# Recognizing a strand edge and its neighboring loop on a YraN family protein

A protein surface that mixes oily side chains, charges and exposed backbone poses a double problem. A partner must cover the nonpolar parts closely, yet compensate the polar groups that it cuts off from water. Here that surface belonged to a YraN family protein from Actinomycetaceae, and the partner was a 65-residue minibinder with two helices and two strands. Every structure and binding effect described was predicted by computation, and none was measured.

Target sequence: MSVNITTDTTQKIGRNGEAAAARFLEQRGYAIVAANWRNGRDGEIDLIATIDDLIVFVEVKTRRRIGAHGALEAVSPLKLARMQRVALAWLAHAGELSARYRFDVIGVHVAPGLEPAFAWLQDVAQ

Starting binder sequence: MSRKERREYKRLLRKILEKLRESVEIAKQNGEPFITIKVDGMKLEFSVEEYDDFLEEAEEIIKEE

Predicted structure:
Amino acid sequence: MSVNITTDTTQKIGRNGEAAAARFLEQRGYAIVAANWRNGRDGEIDLIATIDDLIVFVEVKTRRRIGAHGALEAVSPLKLARMQRVALAWLAHAGELSARYRFDVIGVHVAPGLEPAFAWLQDVAQ
Amino acid sequence: MSRKERREYKRLLRKILEKLRESVEIAKQNGEPFITIKVDGMKLEFSVEEYDDFLEEAEEIIKEE
């Protein structure tokens, strides 16, 4: 896979977007406790963050021209169900099955030479 | 995505666009970099500069079958 932004690949653009989303959340008082956490066949969660006593599971969608649109695709019922399964696995793994938690999606628009732009959808699996 | 799910997605998109249109002009006038809206219980925060690209793409999705 390749993209026409200098020599970056689609995978590299994705990692830059995840780092930008992590910094975006940290600037808002969140602490990042895990990134790219995998649960075998169920998939992965891009970021896991905390604020106060709340655990937040975050899906990050990175695109060159599409921030908010890509984030909205992530809120389909099928994708939310998959996120919930992986999140429950993490909660069990971390010993946090009784914790309060939330699902968020962050769309990140990245382009060379520009500051990232964001679309942050909070509590998408309510 | 099923036809029902796509229809529900388009409806959500229209709600988001409506609320963003109301908020975006105020944010631009005030020099604020972000706008926050609430739709169907979800809290959404957008960079103001993302609005034009979002609008263009959302309208394309809304027009497609």

Each step applied one or more mutations to the parent, the best design up to that point, and was judged against it. The starting binder could not be placed on the target with confidence.

## The binder's strands and adjoining positions

The first step put aspartate in place of Gly41, in a loop, and lysine in place of Glu45, in the second strand. Neither original residue had assignable contacts. The pair yielded a binder predicted to grip the target less firmly than the parent, and it was set aside. The placement remained uncertain, so no structural reason could be given.

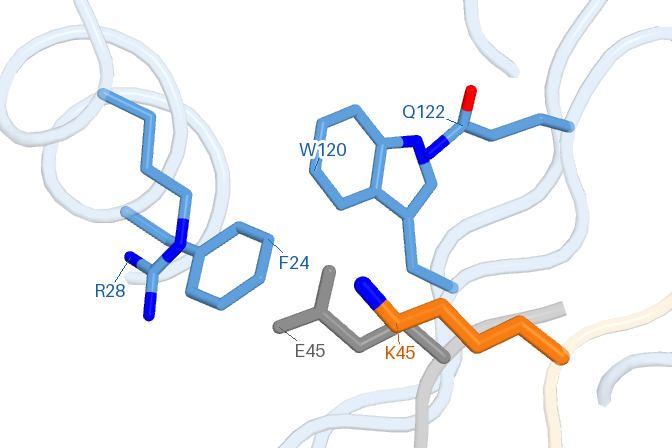
Lysine in place of Glu45 near the target's Phe24, Arg28, Trp120 and Gln122, with the old side chain gray, the new one orange and target residues blue. These views use one predicted model apiece and draw its polar contacts as dashes; the text counts only contacts that most of the models share.

Next came leucine in place of Glu50, in the second helix, whose contacts were likewise undefined. In predicted binding this variant was greatly improved, and it became the parent. The complex now had a credible geometry, with Leu50 resting against the target's His109, Ala117 and Phe118. Burying a carboxylate on such a largely nonpolar patch would be costly, whereas leucine probably gained from shedding water there.

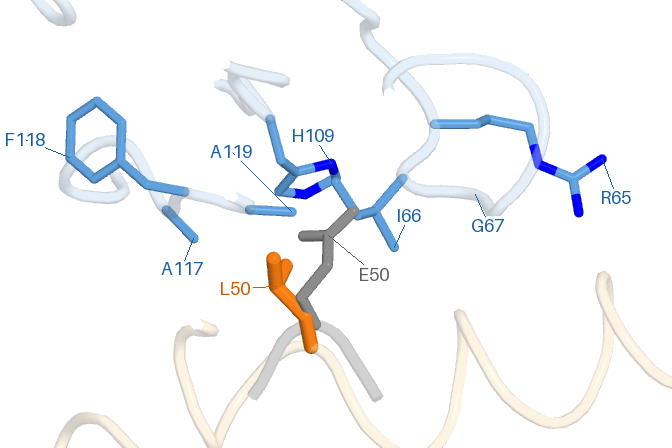
Leucine in place of Glu50, with the target's His109, Ala117, Phe118 and Ala119.

Glutamate was then tried in place of Ser47, a second-strand residue that touched the target's Ala117 and hydrogen-bonded to the backbone of Phe118. The modelled interface was plausibly as stable as before, and serine stayed. Glu47 preserved these interactions, although the binder's Leu44 lost touch with the target's Trp120. Pairing between backbones depends little on the side chain, which may explain the tolerance.

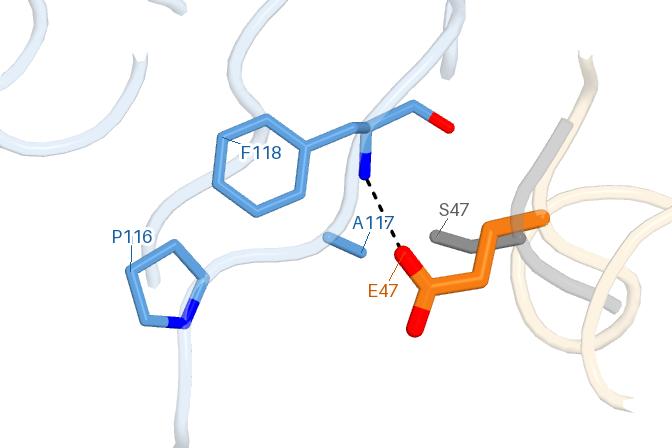
Glutamate in place of Ser47, beside the target's Pro116, Ala117 and Phe118.

The following step put isoleucine in place of Phe46, which lay on the same strand against the target's Ala119. This gave a binder expected to hold the target more firmly, and it was carried forward. Ile46 still met Ala119. Elsewhere the backbone of the binder's Gly41 gained a hydrogen bond to the target's Gln126, and Leu44 lost its contact with Trp120. Isoleucine is compact and favors strand geometry, so it may have let the paired strands settle better.

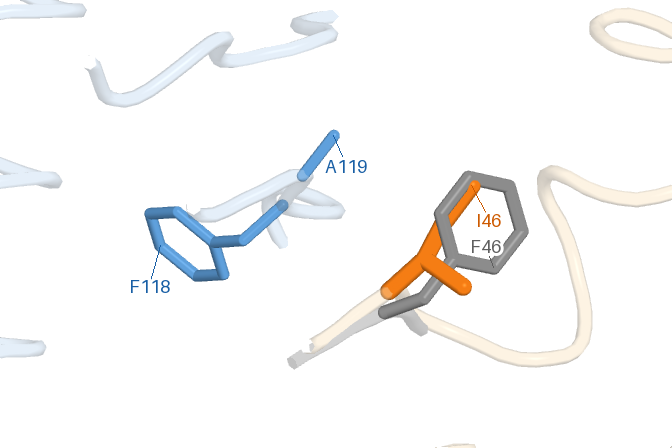
Isoleucine in place of Phe46, opposite the target's Phe118 and Ala119.

Tryptophan in place of Phe34 was combined with isoleucine in place of Leu44. Phe34, on the first strand, had touched the target's Phe24, Arg28 and Phe118, while Leu44 had met Leu121. Computed binding was improved, and the double mutant became the parent. Trp34 kept both phenylalanines but left Arg28, and Ile44 stayed on Leu121. The binder's Met1 reached the target's Pro77, while Tyr9 traded its contacts with His69 and Leu72 for packing on Val75 and a hydrogen bond to the Leu72 backbone. A broader aromatic face or a better strand former could have helped, but the two were never separated.

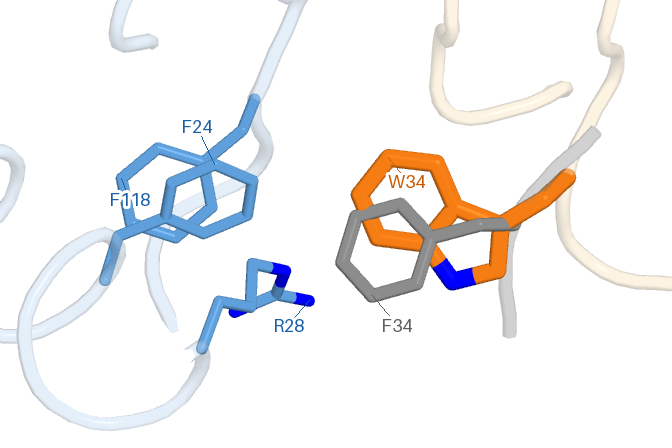
Tryptophan in place of Phe34, with the target's Phe24, Arg28 and Phe118.

## The two helices and the strand beside them

Valine in place of Asp53 altered a second-helix residue that formed a salt bridge with the target's Arg63 and leaned on Ile66. The predicted interface was about as stable as the parent's, and the mutation was not kept. Val53 merely grazed the target's His109, and the binder's Ser47 lost a hydrogen bond to Phe118. The salt bridge apparently contributed little on balance, as is common for ion pairs that compete with water.

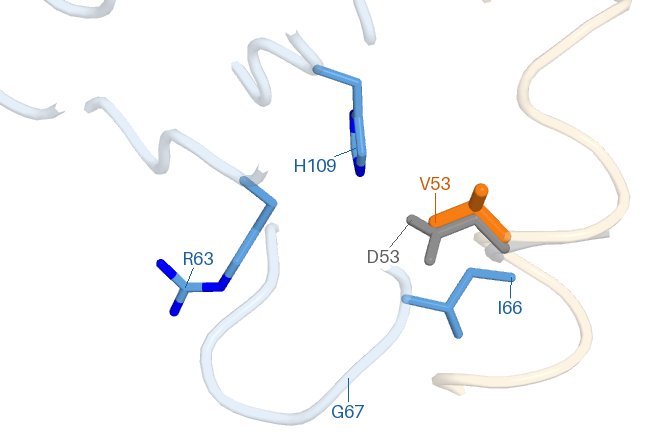
Valine in place of Asp53, near the target's Arg63, Ile66 and His109.

Another step put tryptophan in place of Ile46, the strand residue facing the target's Ala119. The resulting binder was predicted to grip far less firmly, and isoleucine was retained. Trp46 still touched Ala119, but the binder shifted on the target. Its first helix moved onto Ala68 and Leu72, while Met1 left Pro77 and Tyr9 lost both Val75 and its hydrogen bond to Leu72. The order of isoleucine, then phenylalanine, then tryptophan suggested that room here was limited.

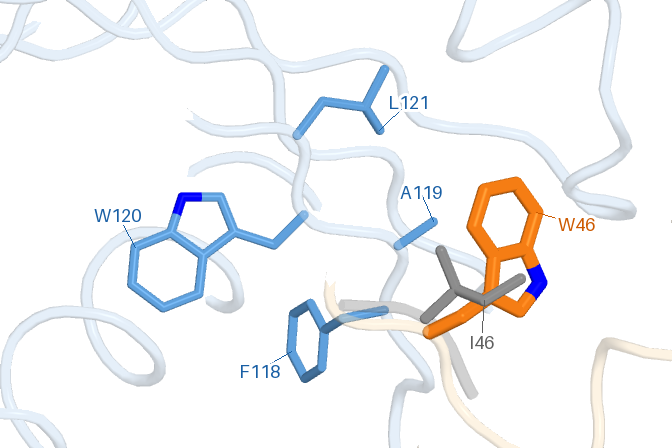
Tryptophan in place of Ile46, alongside the target's strand from Phe118 to Leu121.

Valine in place of Tyr9 came together with lysine in place of Glu60. From the first helix, Tyr9 had bonded to the backbone of the target's Leu72 and covered Val75, Ser76 and Pro77. Glu60, on the second helix, had only brushed Ala68. Predicted binding was severely impaired, and the pair was dropped. Val9 reached only Leu72, Lys60 had no lasting partner, and the binder's Met1, Met42 and Asp53 also lost contacts. Removal of tyrosine's ring and hydroxyl seemed the likelier cause, though the charge reversal could have contributed.

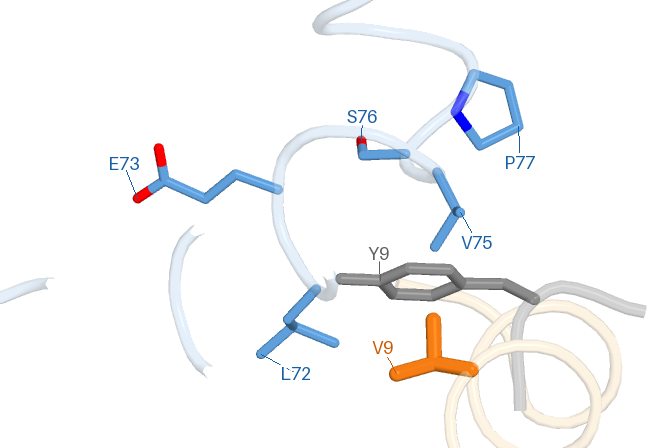
Valine in place of Tyr9, with the target's Leu72, Val75, Ser76 and Pro77.

Isoleucine was next put in place of Glu57. This second-helix glutamate lay against the target's Gly70 and Leu72 and hydrogen-bonded to the backbone of Gly70, Leu72 and Glu73. The modelled interface was much less stable, so the parent stood. Ile57 touched Ile66 and His69 instead, Tyr9 of the binder left the target's Ser76 and Pro77, and the Asp53 salt bridge broke. Glutamate had probably capped a short target helix, accepting hydrogen bonds from its exposed amide groups as no hydrocarbon can.

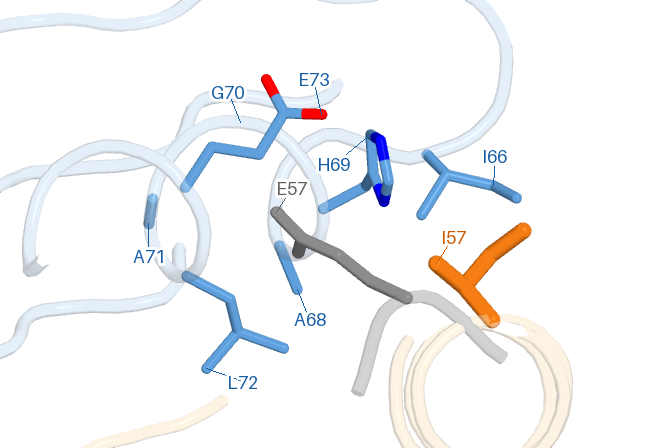
Isoleucine in place of Glu57, near the target's Ile66, His69, Gly70, Leu72 and Glu73.

Aspartate in place of Glu49 and alanine in place of Phe54 shortened two side chains of the second helix. Glu49 had touched the target's Ala117, and Phe54 had sat among Ala71, Leu72, Ala119 and Leu121. The pair produced a binder with a far weaker computed grip and was discarded. Asp49 only skimmed Ile66, and Ala54 scarcely reached Ala68 and Leu72. The Asp53 salt bridge and a hydrogen bond from the binder's Ser47 also disappeared. An emptied hydrophobic pocket was a plausible explanation, although this step could not apportion the loss.

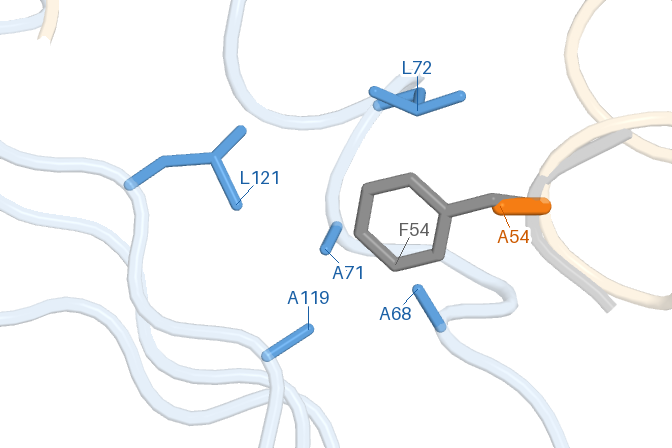
Alanine in place of Phe54, among the target's Ala71, Leu72, Ala119 and Leu121.

## The amino terminus and the charged rim

Lysine in place of Met1 was paired with aspartate in place of Glu5. Both original residues, at the binder's amino-terminal end, had rested on the target's Pro77. The variant was impaired in predicted binding and went no further. Asp5 still touched the proline, but Lys1 made no persistent contact. Methionine may have covered the nonpolar ring better than a charged chain could, though the shortening at position 5 might also have mattered.

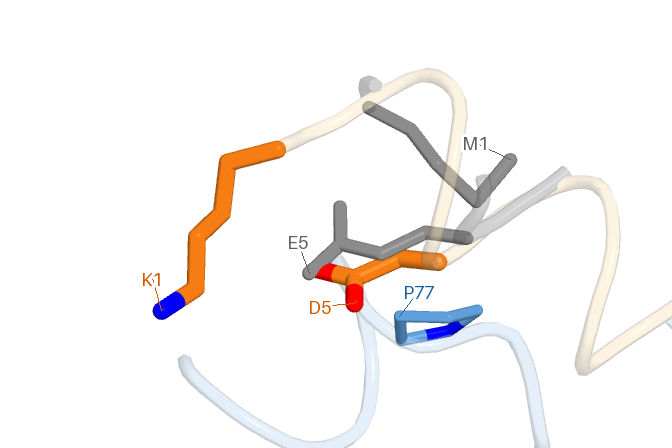
Aspartate in place of Glu5 and lysine in place of Met1, near the target's Pro77.

Arginine was then placed at position 45, in place of a glutamate that paired backbone to backbone with the target's Trp120 and also lay against it. The interface was plausibly less stable in the model, and glutamate remained. Arg45 preserved the backbone bond, but lost the packing and brought its positive charge near the target's Arg28. Repulsion was a reasonable inference, consistent with the earlier variant carrying lysine here, although that one had a second mutation and no reliable geometry.

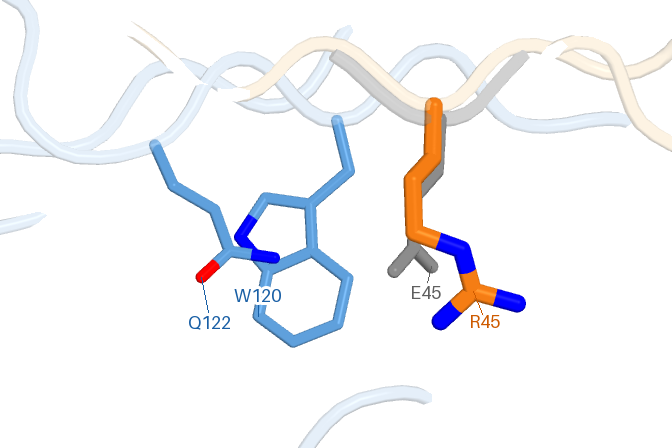
Arginine in place of Glu45, beside the target's Trp120 and Gln122.

Asparagine in place of Glu49 and serine in place of Asp53 removed two acids from the second helix. The former had touched the target's Ala117, and the latter Arg63 and Ile66. Together they gave a binder expected to hold less firmly, which was not adopted. Asn49 kept only marginal contact with Ala117, and Ser53 lay against Gly67. Since valine had been tolerated at position 53, the missing salt bridge alone was an unlikely explanation. Reduced packing or a less stable helix may have been responsible.

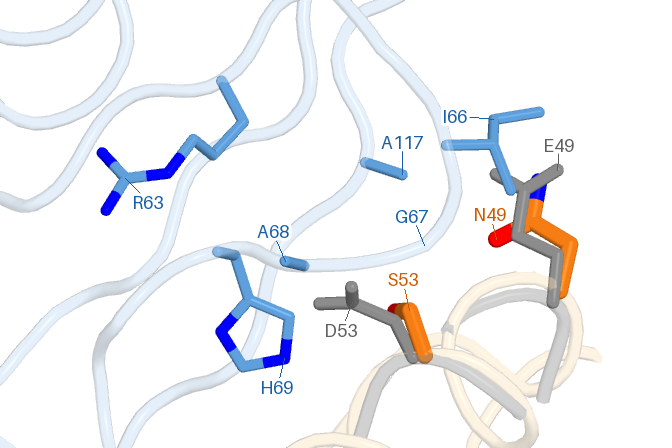
Serine in place of Asp53 and asparagine in place of Glu49, with the target's Arg63, Ile66, Gly67 and Ala117.

## Inner and outer faces of the helices

Arginine in place of Lys43 accompanied proline in place of Glu57. Lys43, in the second strand, had paired with and leaned on the target's Gln122, while Glu57 had bonded to the backbone around Leu72. Modelled binding was badly impaired, and neither mutation was kept. Arg43 reproduced the lysine's contacts. Pro57, however, lay against Ala68 and His69 without the hydrogen bonds, and the binder's Ile61 moved from Leu72 and Glu73 to His69. Proline was the likelier cause, since it lacks a carboxylate and tends to distort helices.

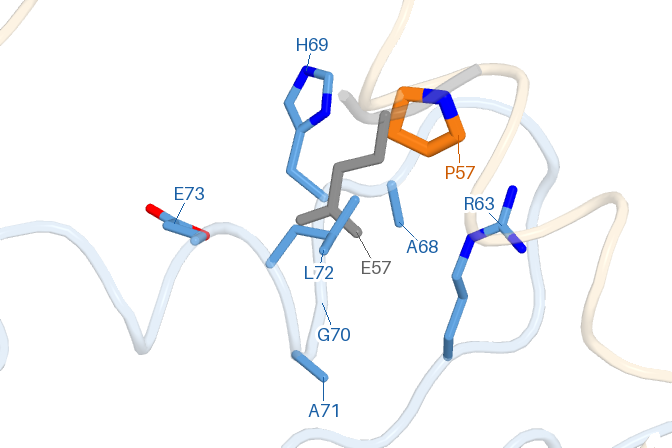
Proline in place of Glu57, near the target's Ala68, His69, Gly70 and Leu72.

Phenylalanine in place of Gln29 changed a first-helix position that had no regular contact with the target. The computed interface was about as stable as before, and the parent was unchanged. Phe29 found no partner either, so its added hydrophobic surface presumably had nothing on the target to cover.

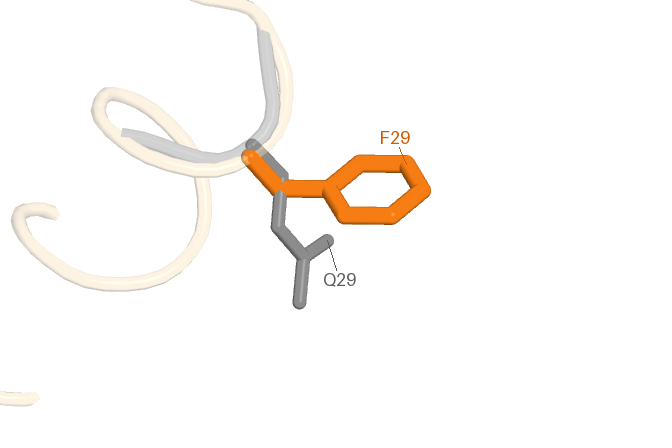
Phenylalanine in place of Gln29, with no target residue near enough to be drawn.

Aspartate was then tried in place of Phe54, the ring lodged among the target's Ala71, Leu72, Ala119 and Leu121. This yielded a binder predicted to grip much less firmly, and it was rejected. Asp54 touched only Gly67, and the whole binder shifted, with Met1 and Tyr9 leaving the target's Pro77 and Asp53 leaving Arg63. This single mutation agreed with the earlier alanine variant in suggesting that the pocket needed a large nonpolar occupant.

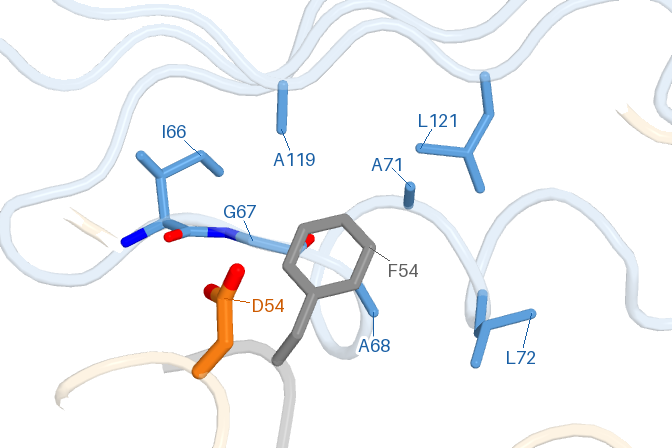
Aspartate in place of Phe54, with the target's Gly67, Ala71, Leu72, Ala119 and Leu121.

Asparagine in place of Glu56 concerned a second-helix residue in slight contact with the target's Ile66. Predicted binding was essentially unchanged, and glutamate was left in place. Asn56 brushed Ile66 just as lightly, so neither length nor charge seemed to matter much at this margin.

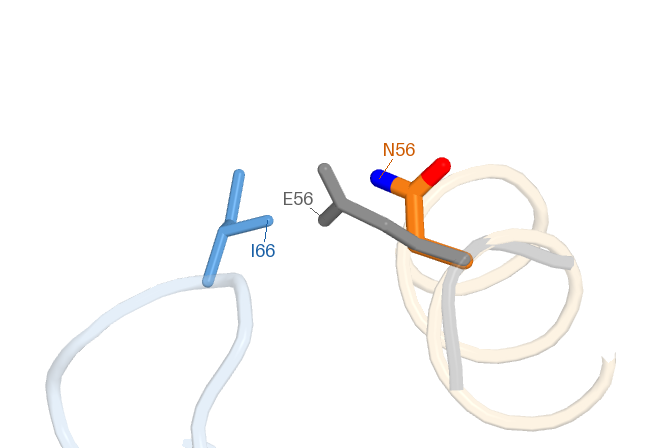
Asparagine in place of Glu56, near the target's Ile66.

Arginine in place of Glu57 reversed the charge of the group bonded to the backbone of the target's Gly70, Leu72 and Glu73. The interface was predicted to be far less stable, and the parent stood. Arg57 touched Leu72 and formed a salt bridge with Glu73, but the backbone hydrogen bonds were gone. The binder's Leu13 and Ile61 also lost Leu72, and Ile61 lost Glu73. Arginine donates hydrogen bonds where acceptors were apparently needed, and the new ion pair did not compensate.

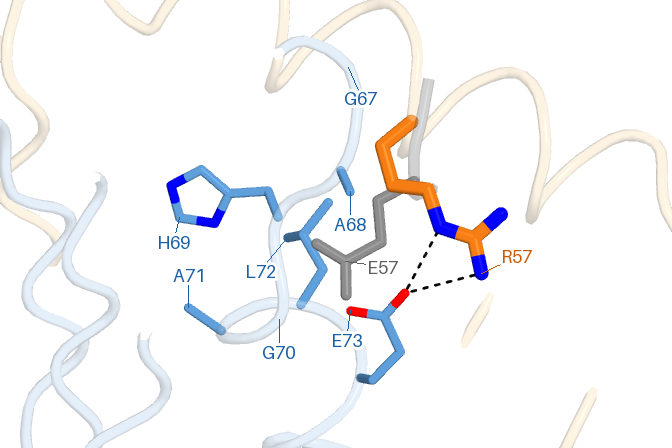
Arginine in place of Glu57, with the target's Gly70, Ala71, Leu72 and Glu73.

Phenylalanine in place of Ile46 was combined with valine in place of Glu57. The isoleucine had faced the target's Ala119, and the glutamate had engaged the backbone of Gly70, Leu72 and Glu73. The resulting binder had a much weaker predicted hold and was not kept. Phe46 still met Ala119, while Val57 touched only His69. The binder's Glu45 gained a salt bridge to the target's Arg28, but Met1 lost Pro77, Asp53 lost Arg63 and Phe54 lost Ala119. Earlier single mutations suggested that both changes were unfavorable, the loss of glutamate probably more so.

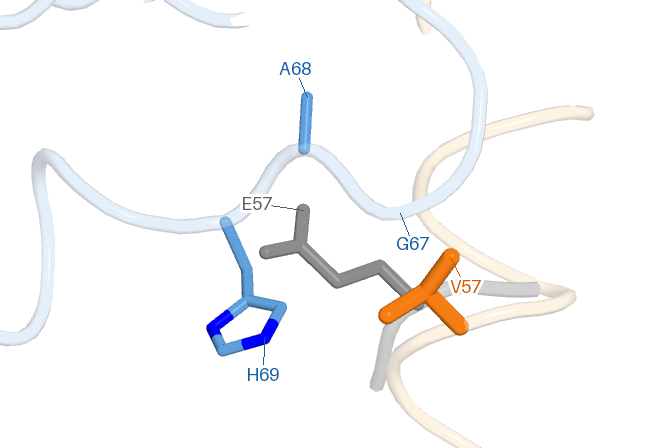
Valine in place of Glu57, with the parent laid onto the new binding position near the target's Gly67, Ala68 and His69.

## The assembled interface

The best design carried leucine in place of Glu50, isoleucine in place of Phe46, tryptophan in place of Phe34 and isoleucine in place of Leu44. Its predicted binding was far better than that of the starting binder, and its interface was modelled with confidence.

Final binder sequence: MSRKERREYKRLLRKILEKLRESVEIAKQNGEPWITIKVDGMKIEISVELYDDFLEEAEEIIKEE

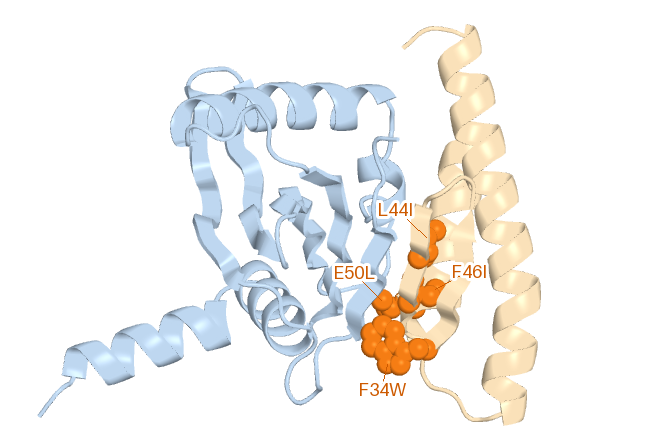
The whole final complex, with the target pale blue, the binder pale orange and the side chains that differ from the start as orange spheres.

The predictions favored a binder strand paired through residues 43, 45 and 47 with the target's Gln122, Trp120 and Phe118, flanked by well-fitted nonpolar side chains. These were leucine at position 50 against His109, Ala117 and Phe118, a compact isoleucine at 46 opposite Ala119, and phenylalanine at 54 in the pocket between the target's strand and short helix. Trp34 on the target's phenylalanines and Ile44 on Leu121 were favored as a pair.

The polar group most clearly favored was the carboxylate of the binder's Glu57, directed at the backbone of the target's Gly70, Leu72 and Glu73, since every variant lacking it fared far worse. Tyr9 and Met1 of the binder appeared useful around the target's Pro77, though both were changed only alongside other mutations. Binder positions 29, 47, 53 and 56 each tolerated the single substitution tried.

The predictions argued against a bulky ring at binder position 46, a charge at 50, a small or charged residue at 54, a positive side chain at 45 near the target's Arg28, and giving up the backbone hydrogen bonds of Glu57 for hydrophobic contact or a salt bridge.